Engineer: The binder covers a patch of helices and loops on a bacterial rhodanese domain-containing protein, where aromatic and aliphatic side chains lie among charged ones.

The target sequence is: MKTLILVSLLFFSAGSMLAQKNIDALLEQYNTRSIPYISVQELKMDEDTYTILDTRKKQEFLVSHLPNAVWVGEQPNDSILNTLSISKSKPIVVYCSVGIRSETFGEKLSNKGYTNIQNLYGSIFAWKDAGFAVVDSLNKKTNKVHVFSKVWGKYLRTGDKVY

The starting minibinder, 69 residues long, is: SQNLNPAERRARIRELVRRLRKQVRKMQKGQRPDGGEIFDVYGELSDLLEQDPDSALSKEARRVMEQAQ

Modelled complex:
């Protein structure tokens, strides 16, 4: 009985570590940690505290996005930012598919004087794979996630992949 | 991206390879590449190469893609 419990715990942990390790390697390769990370668990605990910015292409956002996320596109635009009326000190979380595009976006926000920016570690892929809800353009829960291409889709473990 | 004739597809592949080589050169110089550019180019290039897998252009494109890893 105790031996079966230990084997089950090791199996479950190993699966979780392998999924995280794949995204970990990708972010280590391309990111400089110029923008501090926030985990999907920490964001989930305090969702209402943050302004959540989706830094993907519009087609990706329309398939699904984090609840209450605002689509801002891949480049910060003063017109969009002014319309959002976000205080320079407000807590902001930026995200994309895995966290690569959103680091660059976060750096550009920092250069514009925003002082409280975090990058969602593993972004919508990690959020979905953690079992948290995503919503479509009608604000309805969906199992779909846009993965852009087959090569990037391998970093999403769950859900219905849209290309 | 699905309605390109073969000549248009090859021209697009050449352009994407050129953009990816710029990022690979940054990496080789120890400079930070543009991760968003790599994401966009690598993704589109990977999909295009499925439609023309065996050409010399596609083999060259895959070589550059490996350098960007």
């Amino acid at each position: 009985m105790k031996t079966l419990i230990l084997v089950s715990l090791l199996f479950f942990s190993a699966g979780s570590m392998l999924a995280q390790k794949n995204i970990d390697a990708l972010l280590e390769q391309y990111n400089t940690r110029s923008i501090p990370y926030i985990s999907v668990q920490e964001l989930k605990m305090d969702e209402d505290t943050y302004t959540i910015l989706d830094t993907r292409k519009k087609q990706e956002f329309l398939v699904s996005h984090l609840p209450n996320a605002v689509w801002v596109g891949e480049q910060p635009n003063d017109s969009i930012l002014n319309t959002l009326s976000i205080s320079k000190s407000k807590p902001i979380v930026v995200y994309c598919s895995v966290g690569i595009r959103s680091e660059t976006f976060g750096e550009k926000l920092s250069n514009k004087g925003y002082t409280n920016i975090q990058n969602l570690y593993g972004s919508i892929f990690a959020w979905k794979d953690a079992g948290f809800a995503v919503v479509d353009s009608l604000n309805k829960k969906t199992n779909k996630v846009h993965v852009f291409s087959k090569v990037w889709g391998k970093y999403l473990r769950t859900g219905d992949k849209v290309y | 991206s699905q309605n390109l004739n073969p000549a248009e597809r090859r021209a697009r592949i050449r352009e994407l390879v050129r953009r990816l080589r710029k990022q690979v050169r940054k990496m080789q110089k120890g400079q930070r590449p543009d991760g968003g550019e790599i994401f966009d180019v690598y993704g589109e290039l990977s999909d295009l190469l499925e439609q023309d897998p065996d050409s010399a252009l596609s083999k060259e494109a895959r070589r550059v893609m490996e350098q960007a890893q």

Analyst: Every structure and binding outcome here is predicted from modelled interfaces, not measured. Each candidate makes changes to the baseline, the best binder so far.

Engineer: Phe39, in the binder's second helix, rests against target Ser97, Arg101, Phe148 and Trp152. Does Phe39→Val strengthen the binder's hold?

Analyst: No, predicted binding gets far weaker, and no reliable pose emerges. Valine is probably too small to fill the space the ring occupies.

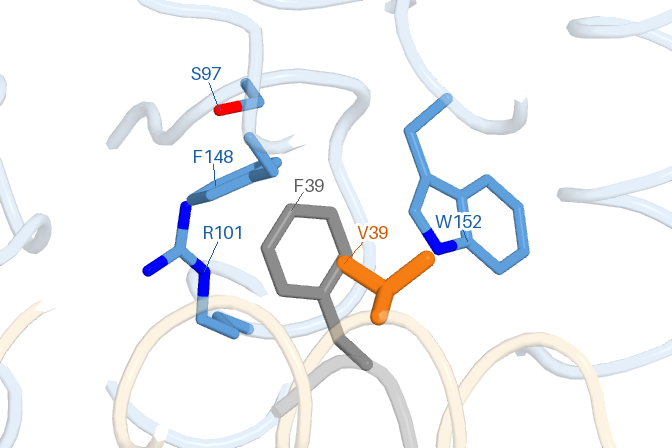
Phe39→Val beside target Ser97, Arg101, Phe148 and Trp152, with the old side chain gray, the new one orange and target residues blue. Here and below, any dashes link polar atoms that lie close in one sampled model; the text counts only contacts that most of the models share.

Engineer: Along that helix, Asp47 touches target Ser149, and Glu50 forms a salt bridge with target Lys150. What is the expected outcome of Asp47→His + Glu50→Asp?

Analyst: Probably diminished binding, with the binder's placement uncertain. Removing one acid and shortening another may weaken the attraction to that lysine.

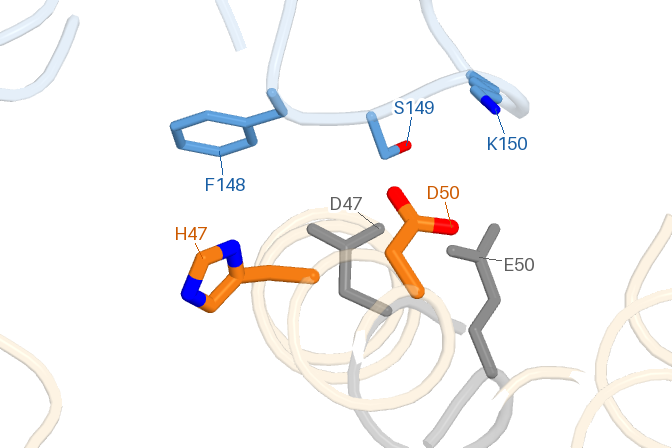
Asp47→His + Glu50→Asp near target Phe148, Ser149 and Lys150.

Engineer: Arg32, in a binder loop, touches target Thr32 and pairs with target Glu103 and Glu107. What's the verdict on Arg32→Asn?

Analyst: Favorable: stronger predicted binding, so Asn32 enters the baseline. It only grazes target Thr32 and loses both salt bridges, so the contacts don't explain the gain.

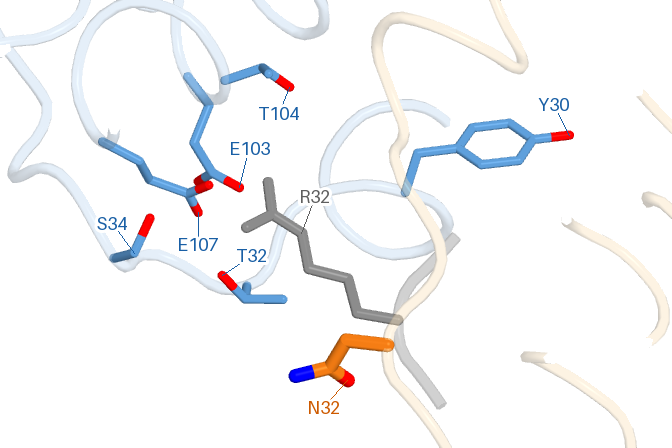
Arg32→Asn near target Thr32, Glu103 and Glu107.

Engineer: In the second helix, Asp40 now pairs with target Arg101, touches target Phe148 and lies near the like charge of target Glu74. Binder Ser46 meets target Val151. Is Asp40→Ser + Ser46→Ala an improvement?

Analyst: No, it's a predicted step backward. The new residues still touch target Phe148 and Val151, respectively. Losing the salt bridge or the hydroxyl at 46 could be responsible.

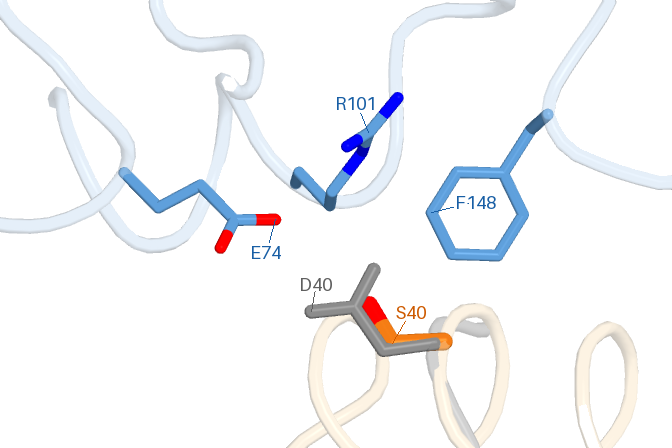
Asp40→Ser near target Glu74, Arg101 and Phe148, with the old binder laid onto the new pose.

Engineer: Can Asp40→Ala + Glu50→Gln, replacing the acids paired with target Arg101 and Lys150, out-bind the baseline?

Analyst: No, it is predicted to fall far short, without a dependable pose. Giving up both salt bridges at once may cost too much.

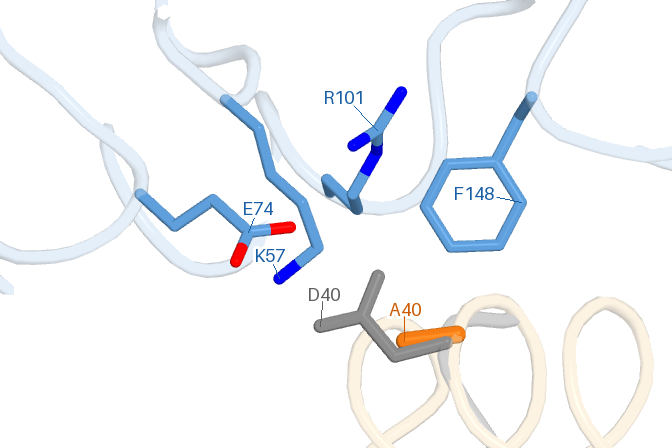
Asp40→Ala laid onto the earlier pose, near target Glu74, Arg101 and Phe148.

Engineer: Binder Asp47 touches target Ser149 and hydrogen-bonds to the backbone of target Lys150, while Asp40 pairs with target Arg101. Does Asp40→Gln + Asp47→Asn strengthen binding?

Analyst: No, modelled binding gets much weaker. Gln40 hydrogen-bonds to target Glu74 and lies against target Arg101 and Phe148, while Asn47 bonds to the backbone of target Phe148 instead. The lost charge at 47 may matter, but this pair doesn't isolate it.

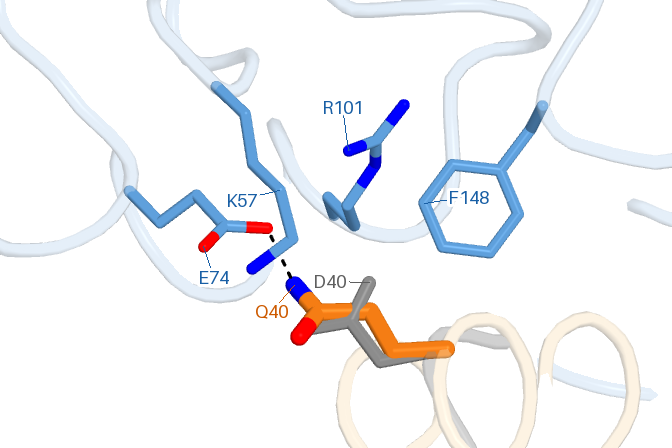
Asp40→Gln among target Lys57, Glu74, Arg101 and Phe148.

Engineer: Binder loop residue Asp34 hydrogen-bonds to target Thr104, and Gly36, early in the second helix, brushes target Ile100, Arg101 and Thr104. What is expected of Asp34→Asn + Gly36→Asp?

Analyst: Probably greatly diminished binding, and the model finds no convincing placement. There may be no room for aspartate where glycine sits.

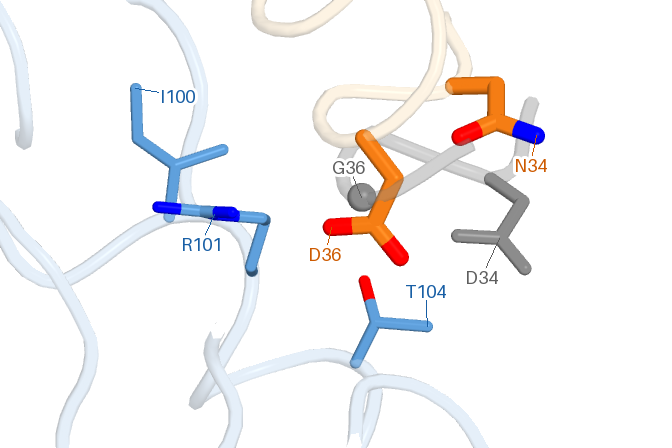
Asp34→Asn + Gly36→Asp near target Ile100, Arg101 and Thr104.

Engineer: Asp47 contacts target Ser149 and Lys150, and the binder's terminal Gln69 grazes target Gln29 and Tyr30. What's the verdict on Asp47→Leu + Gln69→Leu?

Analyst: Unfavorable: far weaker predicted binding, with no trustworthy pose. Leucine side chains cannot hydrogen-bond, which probably suits these polar surroundings poorly.

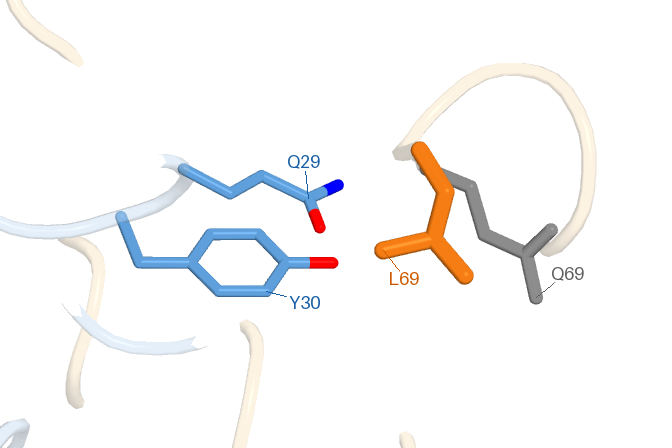
Gln69→Leu laid onto the earlier pose, near target Gln29 and Tyr30.

Engineer: Phe39 nestles among target Ile100, Arg101, Phe148 and Trp152, and Asp40 pairs with that arginine. Tyr42, on the same binder helix, covers target Val151 and Trp152. Is Phe39→Leu + Asp40→Leu + Tyr42→Leu an improvement?

Analyst: No, it's a large predicted step backward, and the pose is unresolved. Hydrophobicity alone apparently cannot replace two rings and a charge.

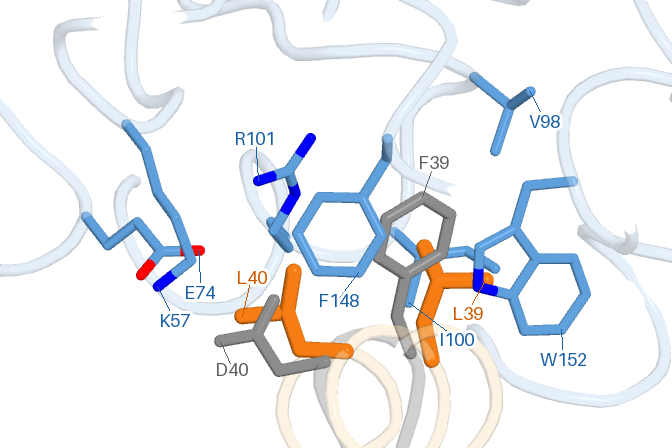
Phe39→Leu + Asp40→Leu laid onto the earlier pose, near target Arg101, Phe148 and Trp152.

Engineer: Glu50 pairs with target Lys150, and Ala68, in the binder's third helix, makes a backbone hydrogen bond to target Tyr30. Can Glu50→Asp + Ala68→Glu out-bind the baseline?

Analyst: No, it falls short in the prediction. Glu68 leans on and hydrogen-bonds to target Tyr30, but Asp50 has no lasting contact. The shorter acid probably cannot reach the lysine.

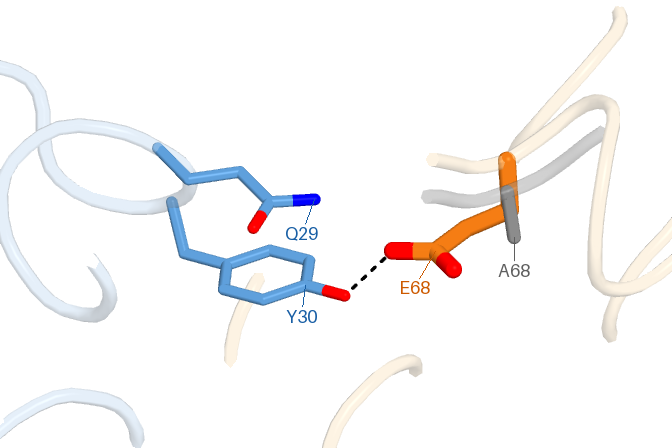
Ala68→Glu beside target Gln29 and Tyr30.

Engineer: Asp40 sits by target Glu74, Arg101 and Phe148, and Ser46 against target Val151. Does Asp40→Gln + Ser46→Tyr strengthen the hold?

Analyst: Yes, it strengthens predicted binding, and both changes join the baseline. Gln40 hydrogen-bonds to target Glu74, while Tyr46 lies against target Lys150 and Val151 and bonds to target Lys154. Relief of charge repulsion, added packing or both may help.

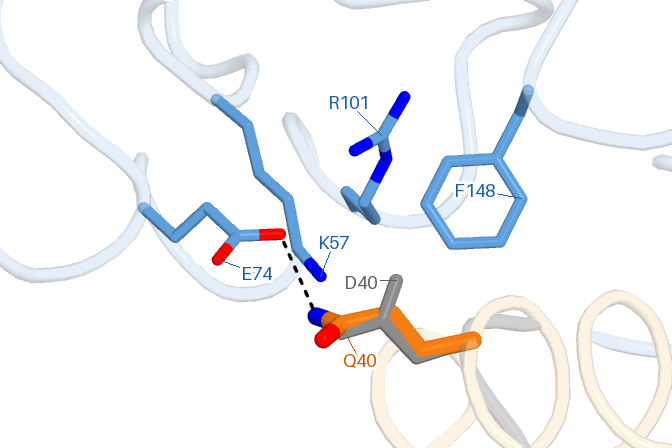
Asp40→Gln near target Glu74, Arg101 and Phe148, with the old binder laid onto the new pose.

Engineer: Gly35, in the second helix, skims target Tyr30 and Ile100. Phe39 occupies the pocket by target Trp152, and Gln40 bonds to target Glu74. What is the expected outcome of Gly35→Arg + Phe39→Trp + Gln40→Ser?

Analyst: Probably unchanged binding, so the baseline stays. Trp39 adds contact with target Tyr30 and Ser97, and binder Asp34 pairs with target Lys108. However, the bond to target Glu74 goes and binder Ile38 and Tyr42 lose their packing, perhaps cancelling the gains.

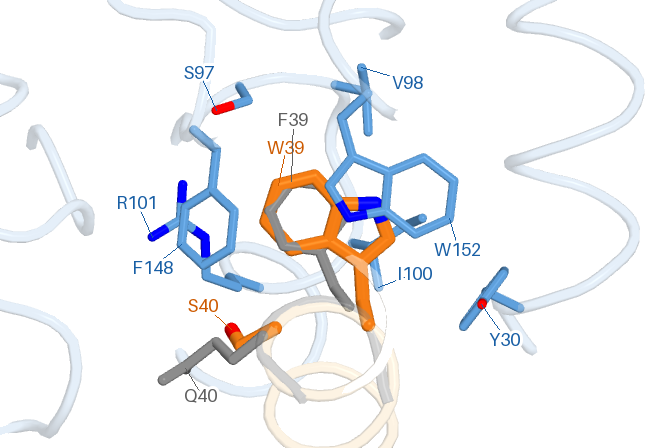
Phe39→Trp + Gln40→Ser near target Tyr30, Arg101, Phe148 and Trp152.

Engineer: Tyr42 covers target Val151 and Trp152, the backbone of neighboring Gly43 bonds to target Ser149, and Gln69 grazes target Gln29 and Tyr30. What's the verdict on Tyr42→His + Gly43→Leu + Gln69→Asn?

Analyst: Unfavorable: much weaker computed binding, with no clear placement. Leucine may crowd the close approach glycine allows, though any of the three could contribute.

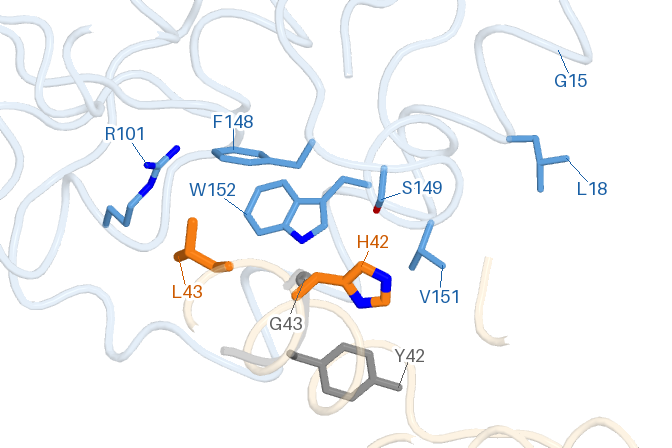
Tyr42→His + Gly43→Leu near target Ser149, Val151 and Trp152.

Engineer: Gly35 skims target Tyr30 and Ile100, Phe39 sits in its pocket, and Tyr46 contacts target Lys150, Val151 and Lys154. Is Gly35→Arg + Phe39→Trp + Tyr46→Ser an improvement?

Analyst: Yes, a predicted improvement, and all three carry forward. Arg35 rests on target Tyr30 and bonds to its backbone, Trp39 extends to target Tyr30 and Ser97, and Ser46 keeps only target Val151. Binder Gln69 gains hydrogen bonds to target Gln29 and Tyr30 as binder Ala68 loses its own. Fuller packing around that tyrosine plausibly helps, this time with binder Tyr42 still in contact.

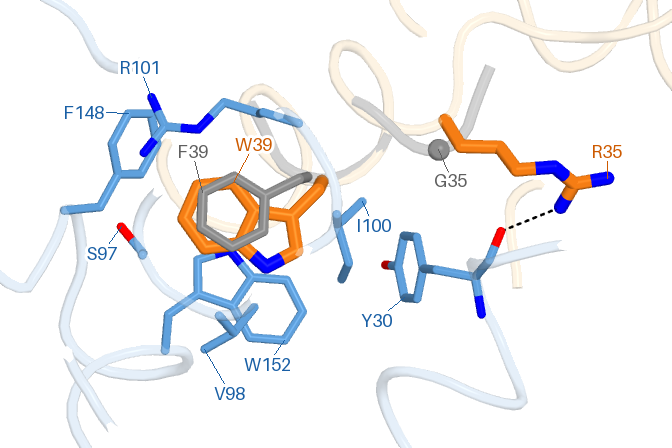
Gly35→Arg + Phe39→Trp near target Tyr30, Ser97, Phe148 and Trp152.

Engineer: With Arg35 bonded to target Tyr30 and Gln40 to target Glu74, can Arg35→Tyr + Gln40→Ser out-bind the baseline?

Analyst: No, it is expected to fall far short, and no pose is reliable. A rigid ring may fail to reproduce arginine's reach to the backbone, although that change isn't isolated.

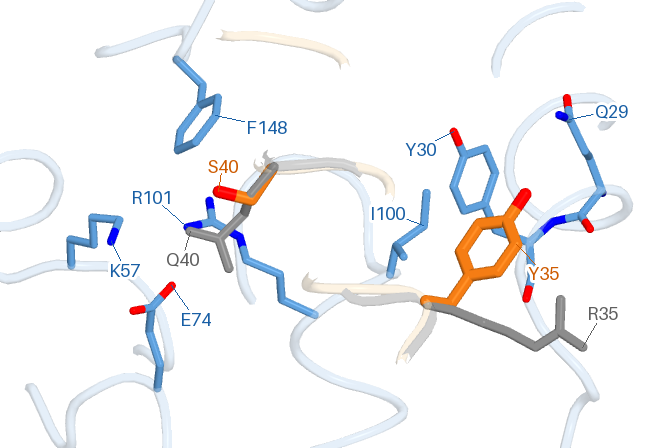
Arg35→Tyr + Gln40→Ser laid onto the earlier pose, near target Tyr30, Glu74 and Arg101.

Engineer: Tyr42 still covers target Val151 and Trp152, and Asp47 holds target Ser149 and Lys150. Does Tyr42→Phe + Asp47→Asn strengthen binding?

Analyst: No, predicted binding gets far weaker. Phe42 keeps only target Trp152, Asn47 scarcely reaches target Lys150, and binder Gln69 loses its hydrogen bonds. The hydroxyl, the charge or both may help seat the helix.

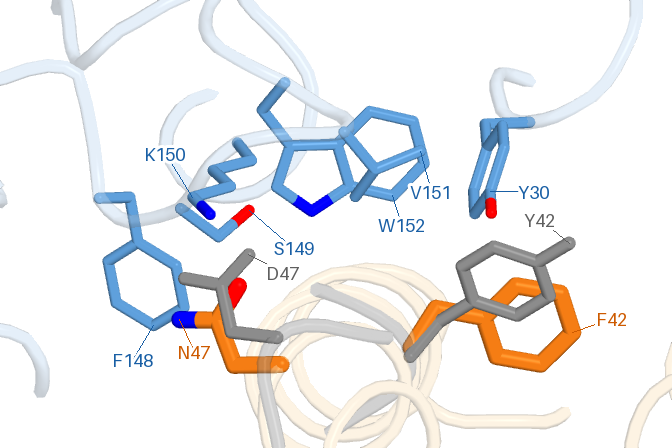
Tyr42→Phe + Asp47→Asn near target Ser149, Lys150, Val151 and Trp152.

Engineer: Gln40 contacts target Glu74, Arg101 and Phe148, while its neighbor Val41 has no consistent partner on the target. What is expected of Gln40→Ser + Val41→Ile?

Analyst: Probably improved binding, and both are kept. Ser40 touches only target Phe148, and Ile41 makes no stable contact. Elsewhere, binder Asp34 pairs with target Lys108, and the backbone of binder Gly36 bonds to target Thr104. The helix may settle differently, but neither change alone can take the credit.

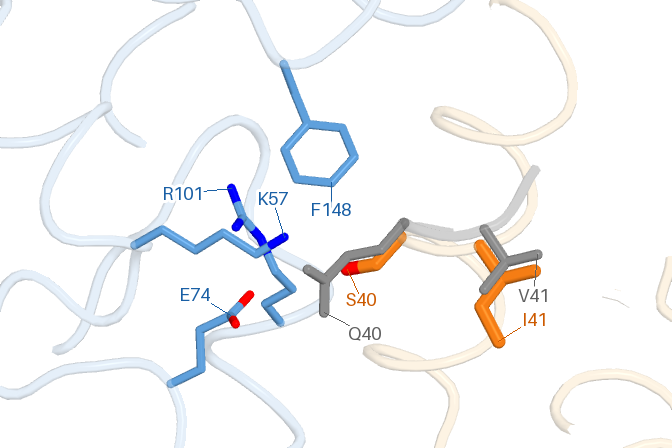
Gln40→Ser + Val41→Ile near target Glu74, Arg101 and Phe148.

Engineer: Which design is best overall?

Analyst: That last candidate, predicted to bind far better than the start. It carries Arg32→Asn + Gly35→Arg + Phe39→Trp + Asp40→Ser + Val41→Ile.

Its sequence is: SQNLNPAERRARIRELVRRLRKQVRKMQKGQNPDRGEIWSIYGELSDLLEQDPDSALSKEARRVMEQAQ

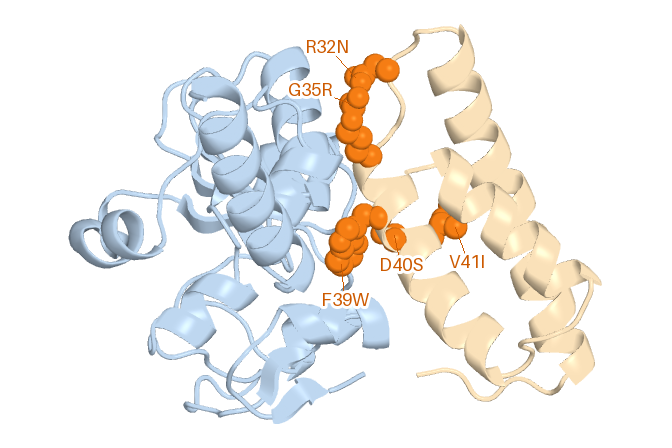
The final complex, with the target pale blue, the binder pale orange and side chains that differ from the start as orange spheres.

Engineer: What does this target want from a binder?

Analyst: The predictions favor an interface carried by the binder's second helix. A large aromatic at 39 fills the pocket lined by target Ile100, Arg101, Phe148 and Trp152, and tyrosine at 42 covers target Val151 and Trp152. Binder Arg35, Ile38 and Gln69 gather around target Tyr30, while aspartate at 47 and the longer glutamate at 50 hold target Lys150.

Not every salt bridge is needed: asparagine is preferred to arginine at 32, and glutamine or serine can serve at 40, depending on the accompanying changes. Position 46 accepts serine or tyrosine. The predictions argue against aliphatic residues at 39, replacing binder Tyr42, Asp47 or Glu50, and adding bulk at binder Gly36 or Gly43, though most of those cautions rest on combined changes.